# Mutating a minibinder against profilin

The target was profilin from Saccharomycetales.

Target sequence: MSWQAYTDNLIATGKIDRAALYSRAGDSQWAQSQNLVLGGGEIQELAQGYDNPSELQAKGLHVQGQKYFLIKADDRSIYGKHDAEGIIAVRTKQTILIGHYPAGVQAGEATTIVEKLADYLISVGY

Starting binder sequence: QPSPAEQFAAFLILLELLLSTQPRLTRRQYRVVRRLYREQYPGATPEQKRAFDRLRRRYRRRHRAFWDYLDQ

Here is the predicted structure of the unmutated complex.
């Protein structure tokens, strides 16, 4: 058991089909499930966007080469959307927790799932 | 590295969310959830096992097929 348990637990919901956990600075991937791997520029763009959301609002976020239109960006949560699928990326004390949801999943369902796990990580110091 | 108890706590949180928001889980959810349960339950504390039992009692009727599947 490892950090992988958290990304696997997201997959088990059936609403998140790919998941990843990065260090808060975005310099290391701690786990992933179902091949959610951001390129170096993509994870740095995301990691910096929590402190400067104006850049993401102008440019969107990029995940595995796909641009996602920015729906929300604040100091904790960045949500992106491309057609009917989306990205939920929540920053905790030590991590960035990322979930992707496919077409057919309600954005609110995906959001609640990722945010709930992020709340737990924060509560235990991660 | 997260402890086994921390891993199971996350599992419980997400399981309760599923049971409370879905009228019925899919067969794929059944399989993945049972696999993670079998992997993570041995690391649960006695308090967490009691919490799991309370969750099971709360949702017994609404998700009977899931609980039967989990016991197989």
């Amino acid at each position: 058991m490892s950090w992988q348990a958290y990304t696997d637990n997201l997959i088990a919901t059936g609403k998140i089909d790919r998941a990843a956990l990065y260090s808060r600075a975005g310099d290391s991937q701690w786990a992933q499930s179902q091949n959610l791997v951001l390129g170096g520029g993509e994870i740095q763009e995301l990691a910096q966007g929590y402190d400067n959301p104006s850049e993401l609002q102008a440019k969107g976020l990029h995940v595995q080469g796909q641009k996602y239109f920015l729906i929300k960006a604040d100091d904790r949560s960045i949500y992106g959307k491309h057609d009917a699928e989306g990205i939920i990326a929540v920053r905790t004390k030590q991590t960035i927790l990322i979930g992707h949801y496919p077409a057919g999943v309600q954005a609110g369902e995906a959001t609640t799932i990722v945010e709930k796990l992020a709340d737990y990580l924060i509560s235990v110091g991660y | 590295q997260p402890s086994p108890a921390e891993q199971f706590a996350a599992f419980l949180i997400l399981l309760e969310l599923l049971l409370s928001t879905q009228p019925r889980l899919t067969r794929r959810q059944y399989r993945v959830v049972r696999r993670l349960y079998r992997e993570q339950y041995p690391g649960a504390t006695p308090e967490q096992k009691r919490a799991f039992d309370r969750l099971r009692r709360r949702y017994r009727r609404r998700h009977r097929a899931f609980w039967d599947y989990l016991d197989q």

All structures and binding outcomes described here were computed rather than measured.

## Mutant 1: I13->F

Benchmarked against the starting design, the I13->F mutant ranked far lower for predicted binding. I13, on the binder's first helix, had rested against K116 and Y120 of the target's C-terminal helix. With phenylalanine there, the complex could not be modelled reliably, perhaps because a rigid ring needed more room than isoleucine.

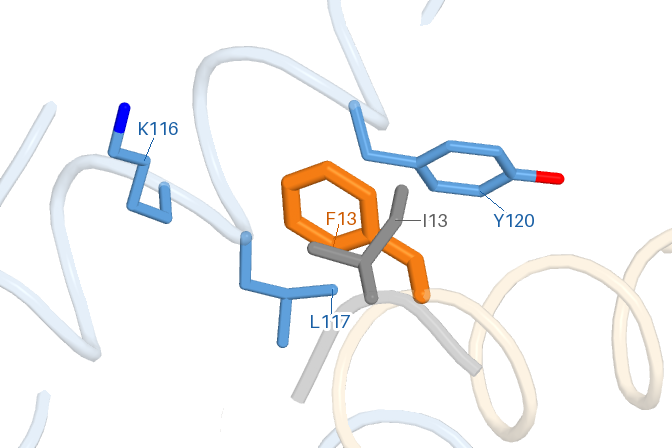
I13->F beside target K116, L117 and Y120, with the old side chain gray, the new one orange and target residues blue. Throughout, dashed lines are the polar contacts of just the one model drawn; only those that persist from model to model count as bonds in the text.

## Mutant 2: L36->M

When L36->M was introduced, the predicted verdict for binding was severe impairment. L36, on the binder's second helix, had lain against target D8 and N9. The mutant had no dependable binding mode. Methionine is also hydrophobic, but its longer, unbranched chain may have fitted this polar surface less well.

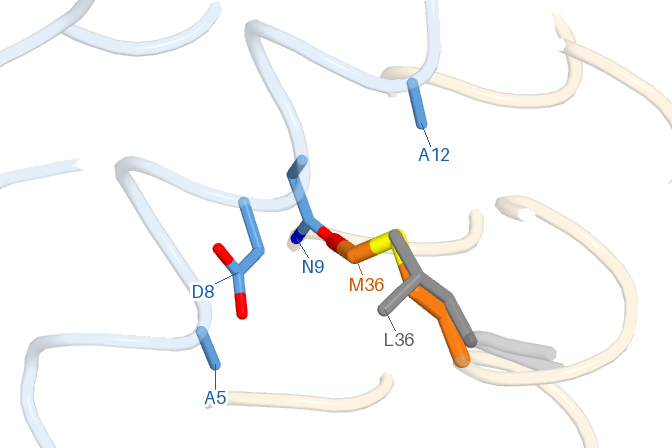
L36->M with target A5, D8, N9 and A12.

## Mutant 3: A10->G

Binding was examined for A10->G, and the computed result was a gain over the starting design. A10, in the first helix, had pressed against target Y6 and Y120, whereas glycine only grazed these tyrosines, N9 and L117. The backbone of binder E6 exchanged its hydrogen bond to target Y120 for one to Y6. Glycine usually destabilizes a helix, but removing the methyl group may have let this one settle better against the target. This mutant became the best design so far.

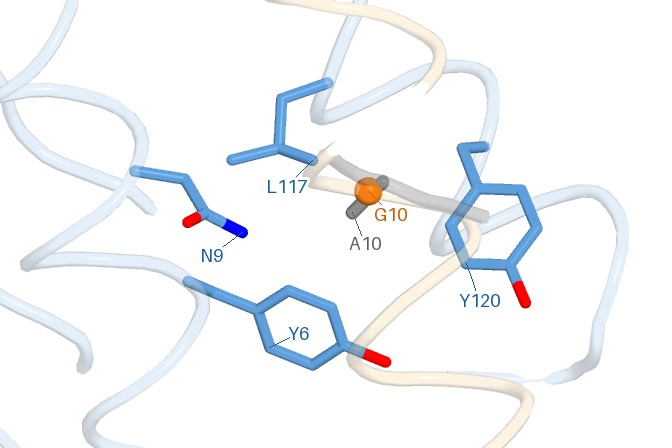
A10->G with target Y6, N9, L117 and Y120.

## Mutant 4: Q1->G

With Q1->G in place, the binder was predicted to outbind the best design so far. Q1, in the binder's N-terminal loop, had hydrogen-bonded to target S2 and, through its backbone, to Y126. Glycine gave up these bonds and only brushed S2, W3 and Y126, so the contacts did not explain the gain. The mutation was carried forward alongside G10.

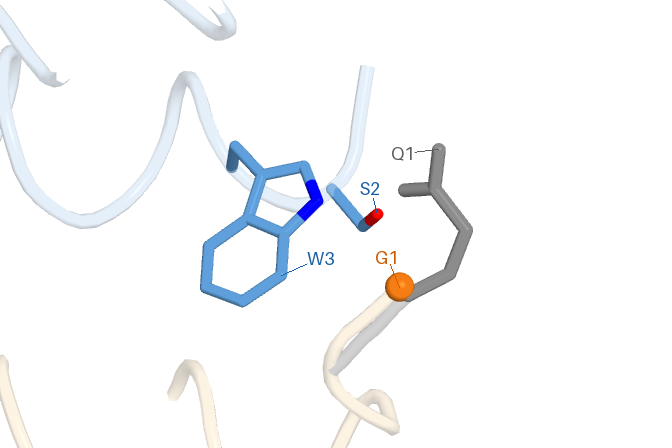
Q1->G with target S2 and W3.

## Mutant 5: L14->W

With the best design so far as the baseline, L14->W sharply lowered predicted affinity. L14, in the first helix, had nestled against N9, L10 and T13 of the target's N-terminal helix. No credible complex emerged with tryptophan, whose double ring was probably too large for this site.

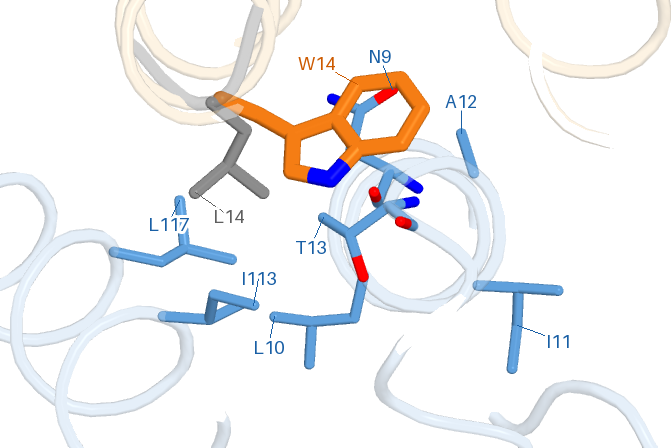
L14->W laid onto the earlier design's pose, with target N9, L10, T13, I113 and L117.

## Mutant 6: E6->Y + L14->R + Q40->L

The modelled interaction of E6->Y + L14->R + Q40->L lost much strength against the best design so far. Binder E6 had hydrogen-bonded to target Y6 and Y126, and Q40, on the second helix, to target N9. The mutations removed a carboxylate and an amide suited to such bonds and put a charge at the largely hydrophobic L14 site. The mutant could not be placed with confidence, and no single mutation could be blamed.

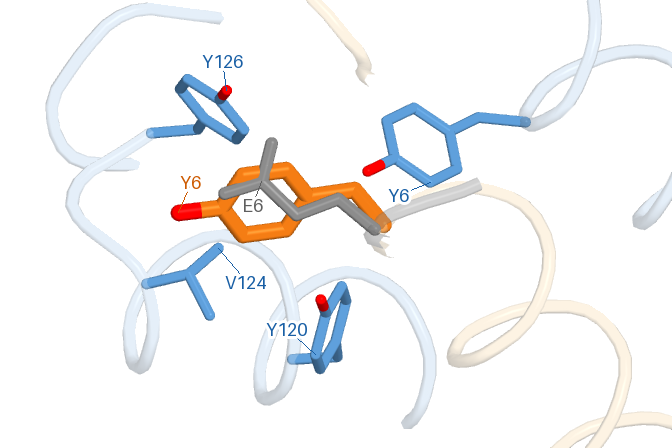
E6->Y laid onto the earlier design's pose, with target Y6, Y120, V124 and Y126.

## Mutant 7: Q29->H

Compared with the best design so far, Q29->H ranked lower for predicted binding. Q29, on the second helix, had leaned on target T13 and hydrogen-bonded to its backbone. Histidine did the same, leaving the loss unexplained by the contacts, though flexible glutamine may have reached a better bond geometry.

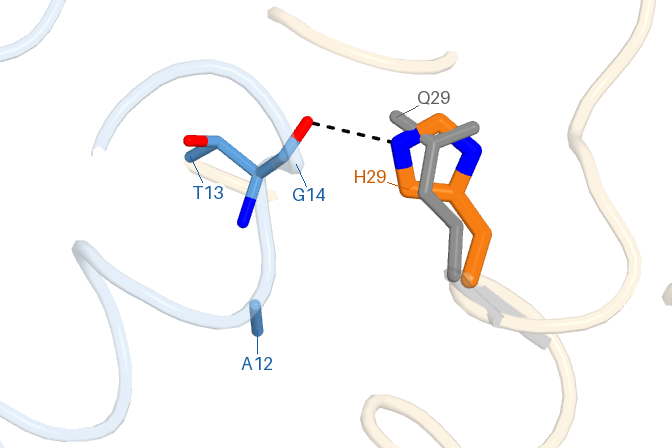
Q29->H with target A12, T13 and G14.

## Mutant 8: Q40->R

Once Q40->R was introduced, the computed verdict was a large impairment of binding. Arginine kept the hydrogen bond to target N9, reached A5 and bonded to its backbone. Elsewhere, however, binder P2 left target Y126, E6 lost its backbone bond to target Y6, and F11 left target N9. The longer side chain may have won its local contacts by shifting the rest of the binder.

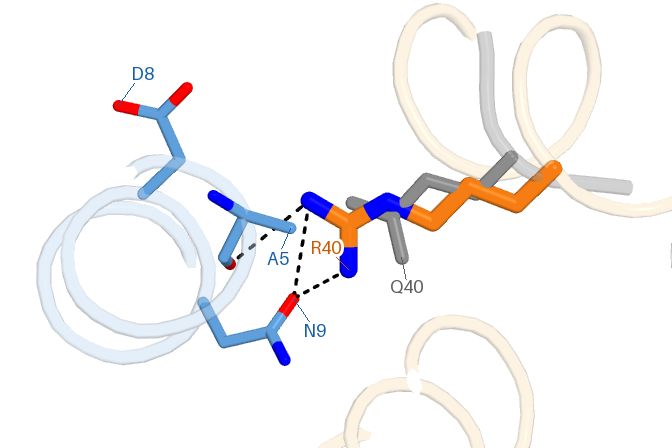
Q40->R with target A5, D8 and N9.

## Mutant 9: E6->S + G10->W + I13->W

For E6->S + G10->W + I13->W, the predicted result was a heavy loss of binding relative to the best design so far. The model found no trustworthy arrangement. Serine may have been too short to replace E6 at target Y126, while tryptophans plausibly crowded the face that G10 and I13 had presented to target Y120. These effects could not be separated.

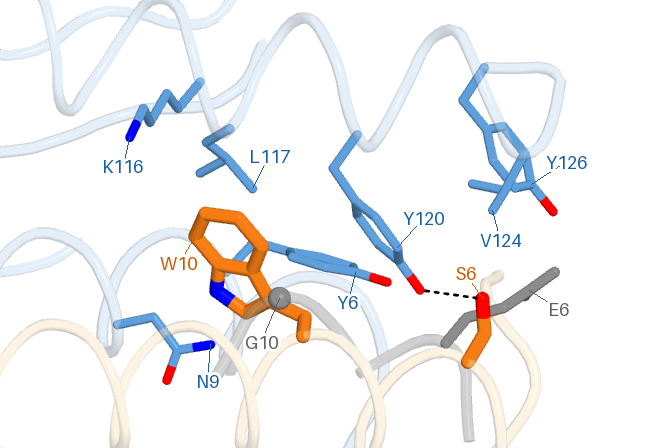
G10->W and E6->S with target Y6, N9, K116, L117, Y120, V124 and Y126.

## Mutant 10: F11->H

Carrying F11->H, the binder was expected to underperform the best design so far. F11, in the first helix, had rested on target N9, and histidine hydrogen-bonded to that residue instead. The new bond may not have repaid the cost of shielding polar groups from water.

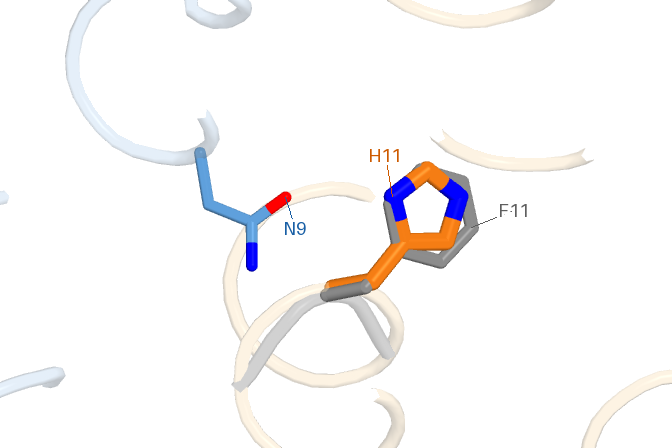
F11->H with target N9.

## Mutant 11: P2->Q + F11->Y + V32->T

Taking the best design so far as the baseline, P2->Q + F11->Y + V32->T greatly lowered computed affinity. Binder P2 had been tucked against target S2, W3, Y6 and Y126, F11 against N9, and V32 against A12. Each mutation added polarity to a nonpolar side chain. That may have been why no reliable complex formed, but their individual effects remained unknown.

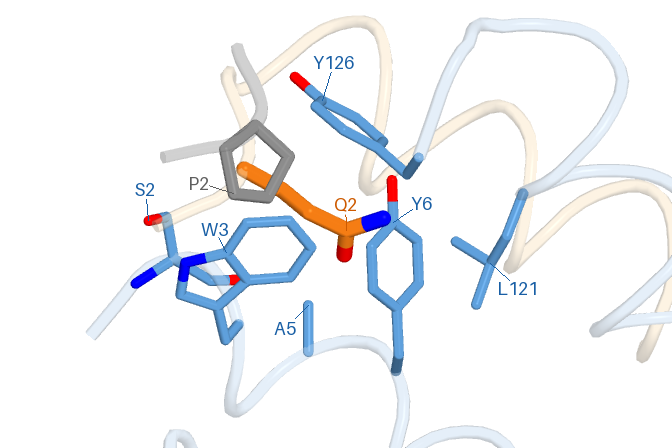
P2->Q laid onto the earlier design's pose, with target S2, W3, Y6 and Y126.

## Mutant 12: L18->I + V33->F + L36->V

The predicted interaction of L18->I + V33->F + L36->V gained strength over the best design so far. I18, in the first helix, stayed on target T13 as leucine had. On the second helix, V33 had only skimmed target A12, whereas F33 covered A12 and T13. L36 had rested on target D8, while the smaller V36 lightly touched D8, N9 and A12.

Binder E6 regained its backbone bond to target Y120, the backbone of Q7 bonded to target N9, and L14 reached target I113, although F11 left N9. Redistributing bulk may have seated the binder better, but this mutant alone could not apportion credit. All three mutations were carried forward.

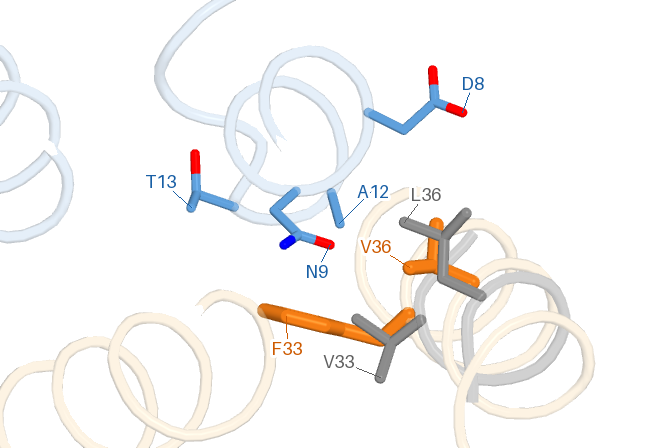
L36->V and V33->F with target D8, N9, A12 and T13.

## Mutant 13: G10->N + Q29->E + F33->L

Set against the best design so far, G10->N + Q29->E + F33->L ranked much lower for modelled binding. Binder N10 pressed on target Y6, N9, L117 and Y120 and hydrogen-bonded to N9. E29 moved from target T13 to G14, as might be expected of a carboxylate unable to donate a bond to a backbone carbonyl. L33 kept target A12 but lost T13.

Binder Q22 gained a bond to target K15, but P2 left target Y126 and E6 lost its bonds to Y6 and Y126. Filling the space at position 10 may have displaced the helix, though that mutation was not tested alone.

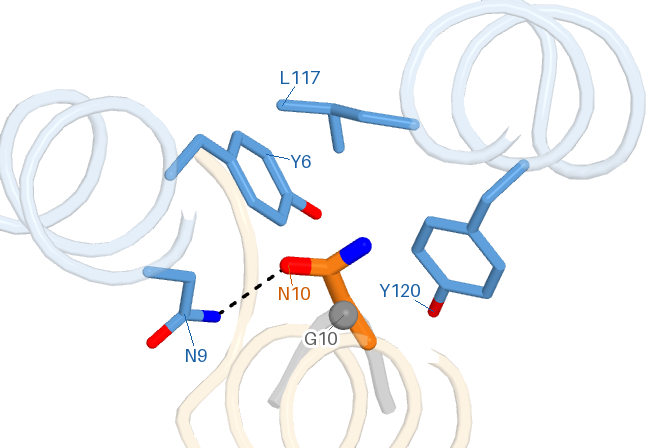
G10->N with target Y6, N9, L117 and Y120.

## Mutant 14: G1->S + F33->Y + Q40->R

With G1->S + F33->Y + Q40->R introduced, the predicted verdict for binding was strong impairment. Binder S1 and Y33 kept their predecessors' contacts, and R40 again reached target A5 while bonding to N9. Binder P2 left target Y126, and E6 lost its backbone bonds to target Y6 and Y120. The resemblance to mutant 8 suggested that arginine could account for much of the loss.

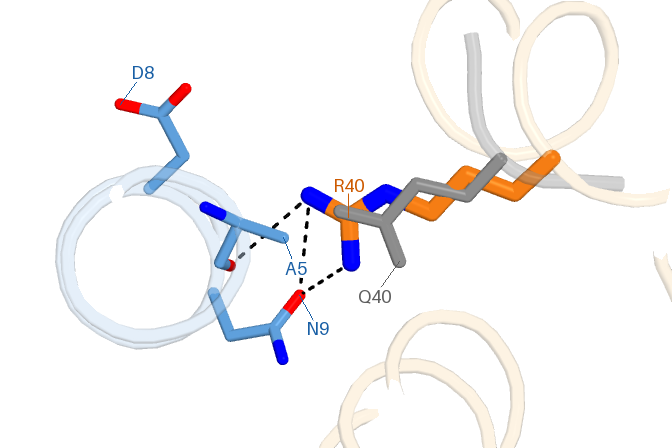
Q40->R with target A5, D8 and N9.

## Mutant 15: P2->G

When binding was computed for P2->G, the result was a loss relative to the best design so far. Glycine made only glancing contact with target S2, W3, Y6 and Y126, where proline had fitted closely. Binder G1 and Q7 gained hydrogen bonds to target S2, but E6 lost its backbone bond to target Y6. Proline probably supplied both loop rigidity and a nonpolar surface for the aromatic rings.

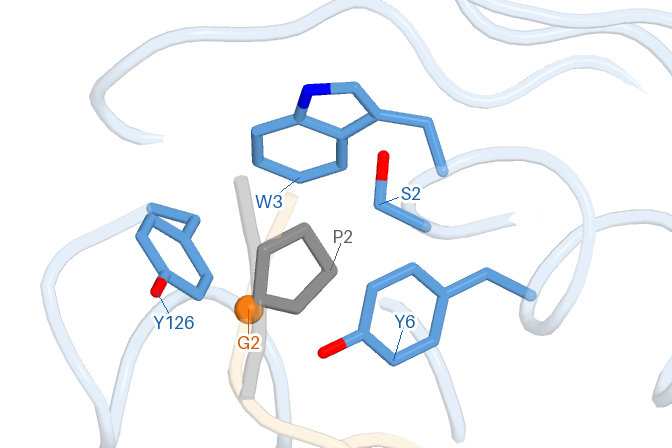
P2->G with target S2, W3, Y6 and Y126.

## Mutant 16: I18->L

With I18->L in place, the binder was predicted to fall short of the best design so far. Both side chains touched target T13, but with leucine the backbone of binder E6 lost its bond to target Y120. This reversal isolated one mutation from mutant 12 and indicated that isoleucine contributed, perhaps because its branching adjusted how the helix lay.

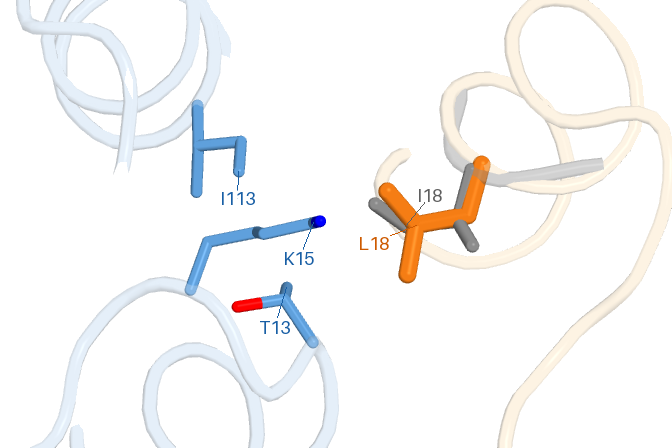
I18->L with target T13, K15 and I113.

## Mutant 17: I13->M + L14->V + F33->S

Relative to the best design so far, I13->M + L14->V + F33->S lowered predicted affinity by a wide margin. Binder L14 had bridged the target's terminal helices, touching N9, L10, T13, I113 and L117. Valine may have been too short for that, and serine too small to cover target A12 and T13. Methionine also changed the shape facing target K116 and Y120. The placement was too uncertain to distinguish these causes.

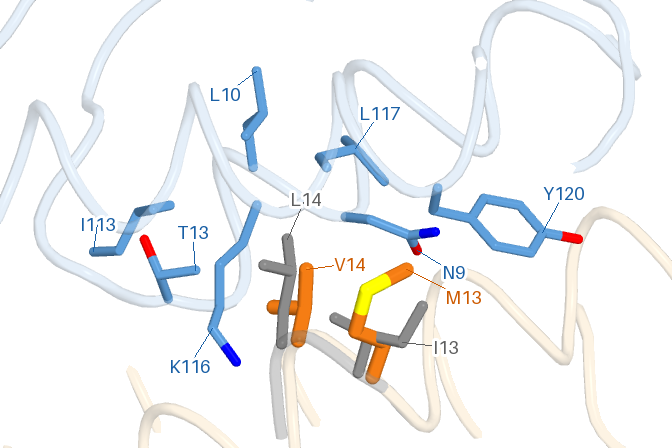
L14->V and I13->M with target N9, L10, T13, I113, K116, L117 and Y120.

## Mutant 18: A9->L + I13->M + L14->F

The computed interaction of A9->L + I13->M + L14->F lost considerable strength against the best design so far. Binder A9 and I13 had both lain against target Y120, with L14 in the neighboring groove. All the replacements were hydrophobic, yet no convincing complex resulted. Excess bulk or mismatched shape was a plausible cause, without any one mutation being singled out.

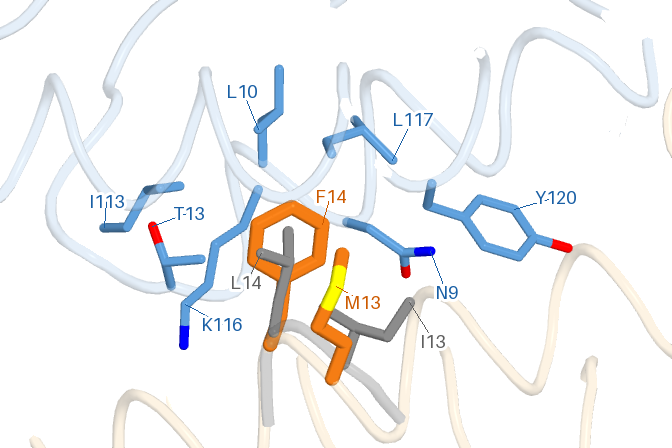
L14->F and I13->M with target N9, L10, T13, I113, K116, L117 and Y120.

## The final design and what the target wants

The best design overall was mutant 12, carrying Q1->G + A10->G + L18->I + V33->F + L36->V. It ranked far above the start for predicted binding, and its interface was modelled with confidence.

Final binder sequence: GPSPAEQFAGFLILLELILSTQPRLTRRQYRVFRRVYREQYPGATPEQKRAFDRLRRRYRRRHRAFWDYLDQ

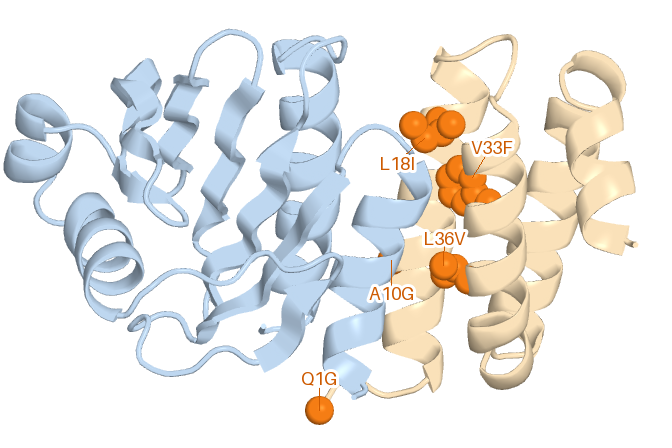
The final complex, with the target pale blue, the binder pale orange and side chains that differ from the start as orange spheres.

The predictions favored a first helix lying close along the target's two terminal helices. Glycine suited binder position 10, and medium-sized aliphatic side chains surrounded it: I13 against target K116 and Y120, L14 between the helices, and I18 on target T13. Binder A9 on target Y120 and L17 on T112, I113 and K116 completed this face, though neither was changed alone. Phenylalanine was preferred over histidine at binder position 11.

At the binder's N-terminus, the predictions favored glycine followed by proline, with P2 against target W3, Y6 and Y126 and E6 hydrogen-bonding to the target's tyrosines. On the second helix, they favored glutamines at 29 and 40, bonding to the target's T13 backbone and to N9. Binder V32 and F33 covered target A12, although F33 and the small V36 were supported only as part of a combination. Binder E39 remained near the like-charged target D8, a possible repulsion that went untested.

The predictions argued against large rings at binder positions 13 and 14, methionine at 36, arginine at 40 and, less directly, added bulk at 10. Overall they favored a close fit that preserved the contacts of P2 and E6, and a new hydrogen bond was no guarantee of better predicted binding.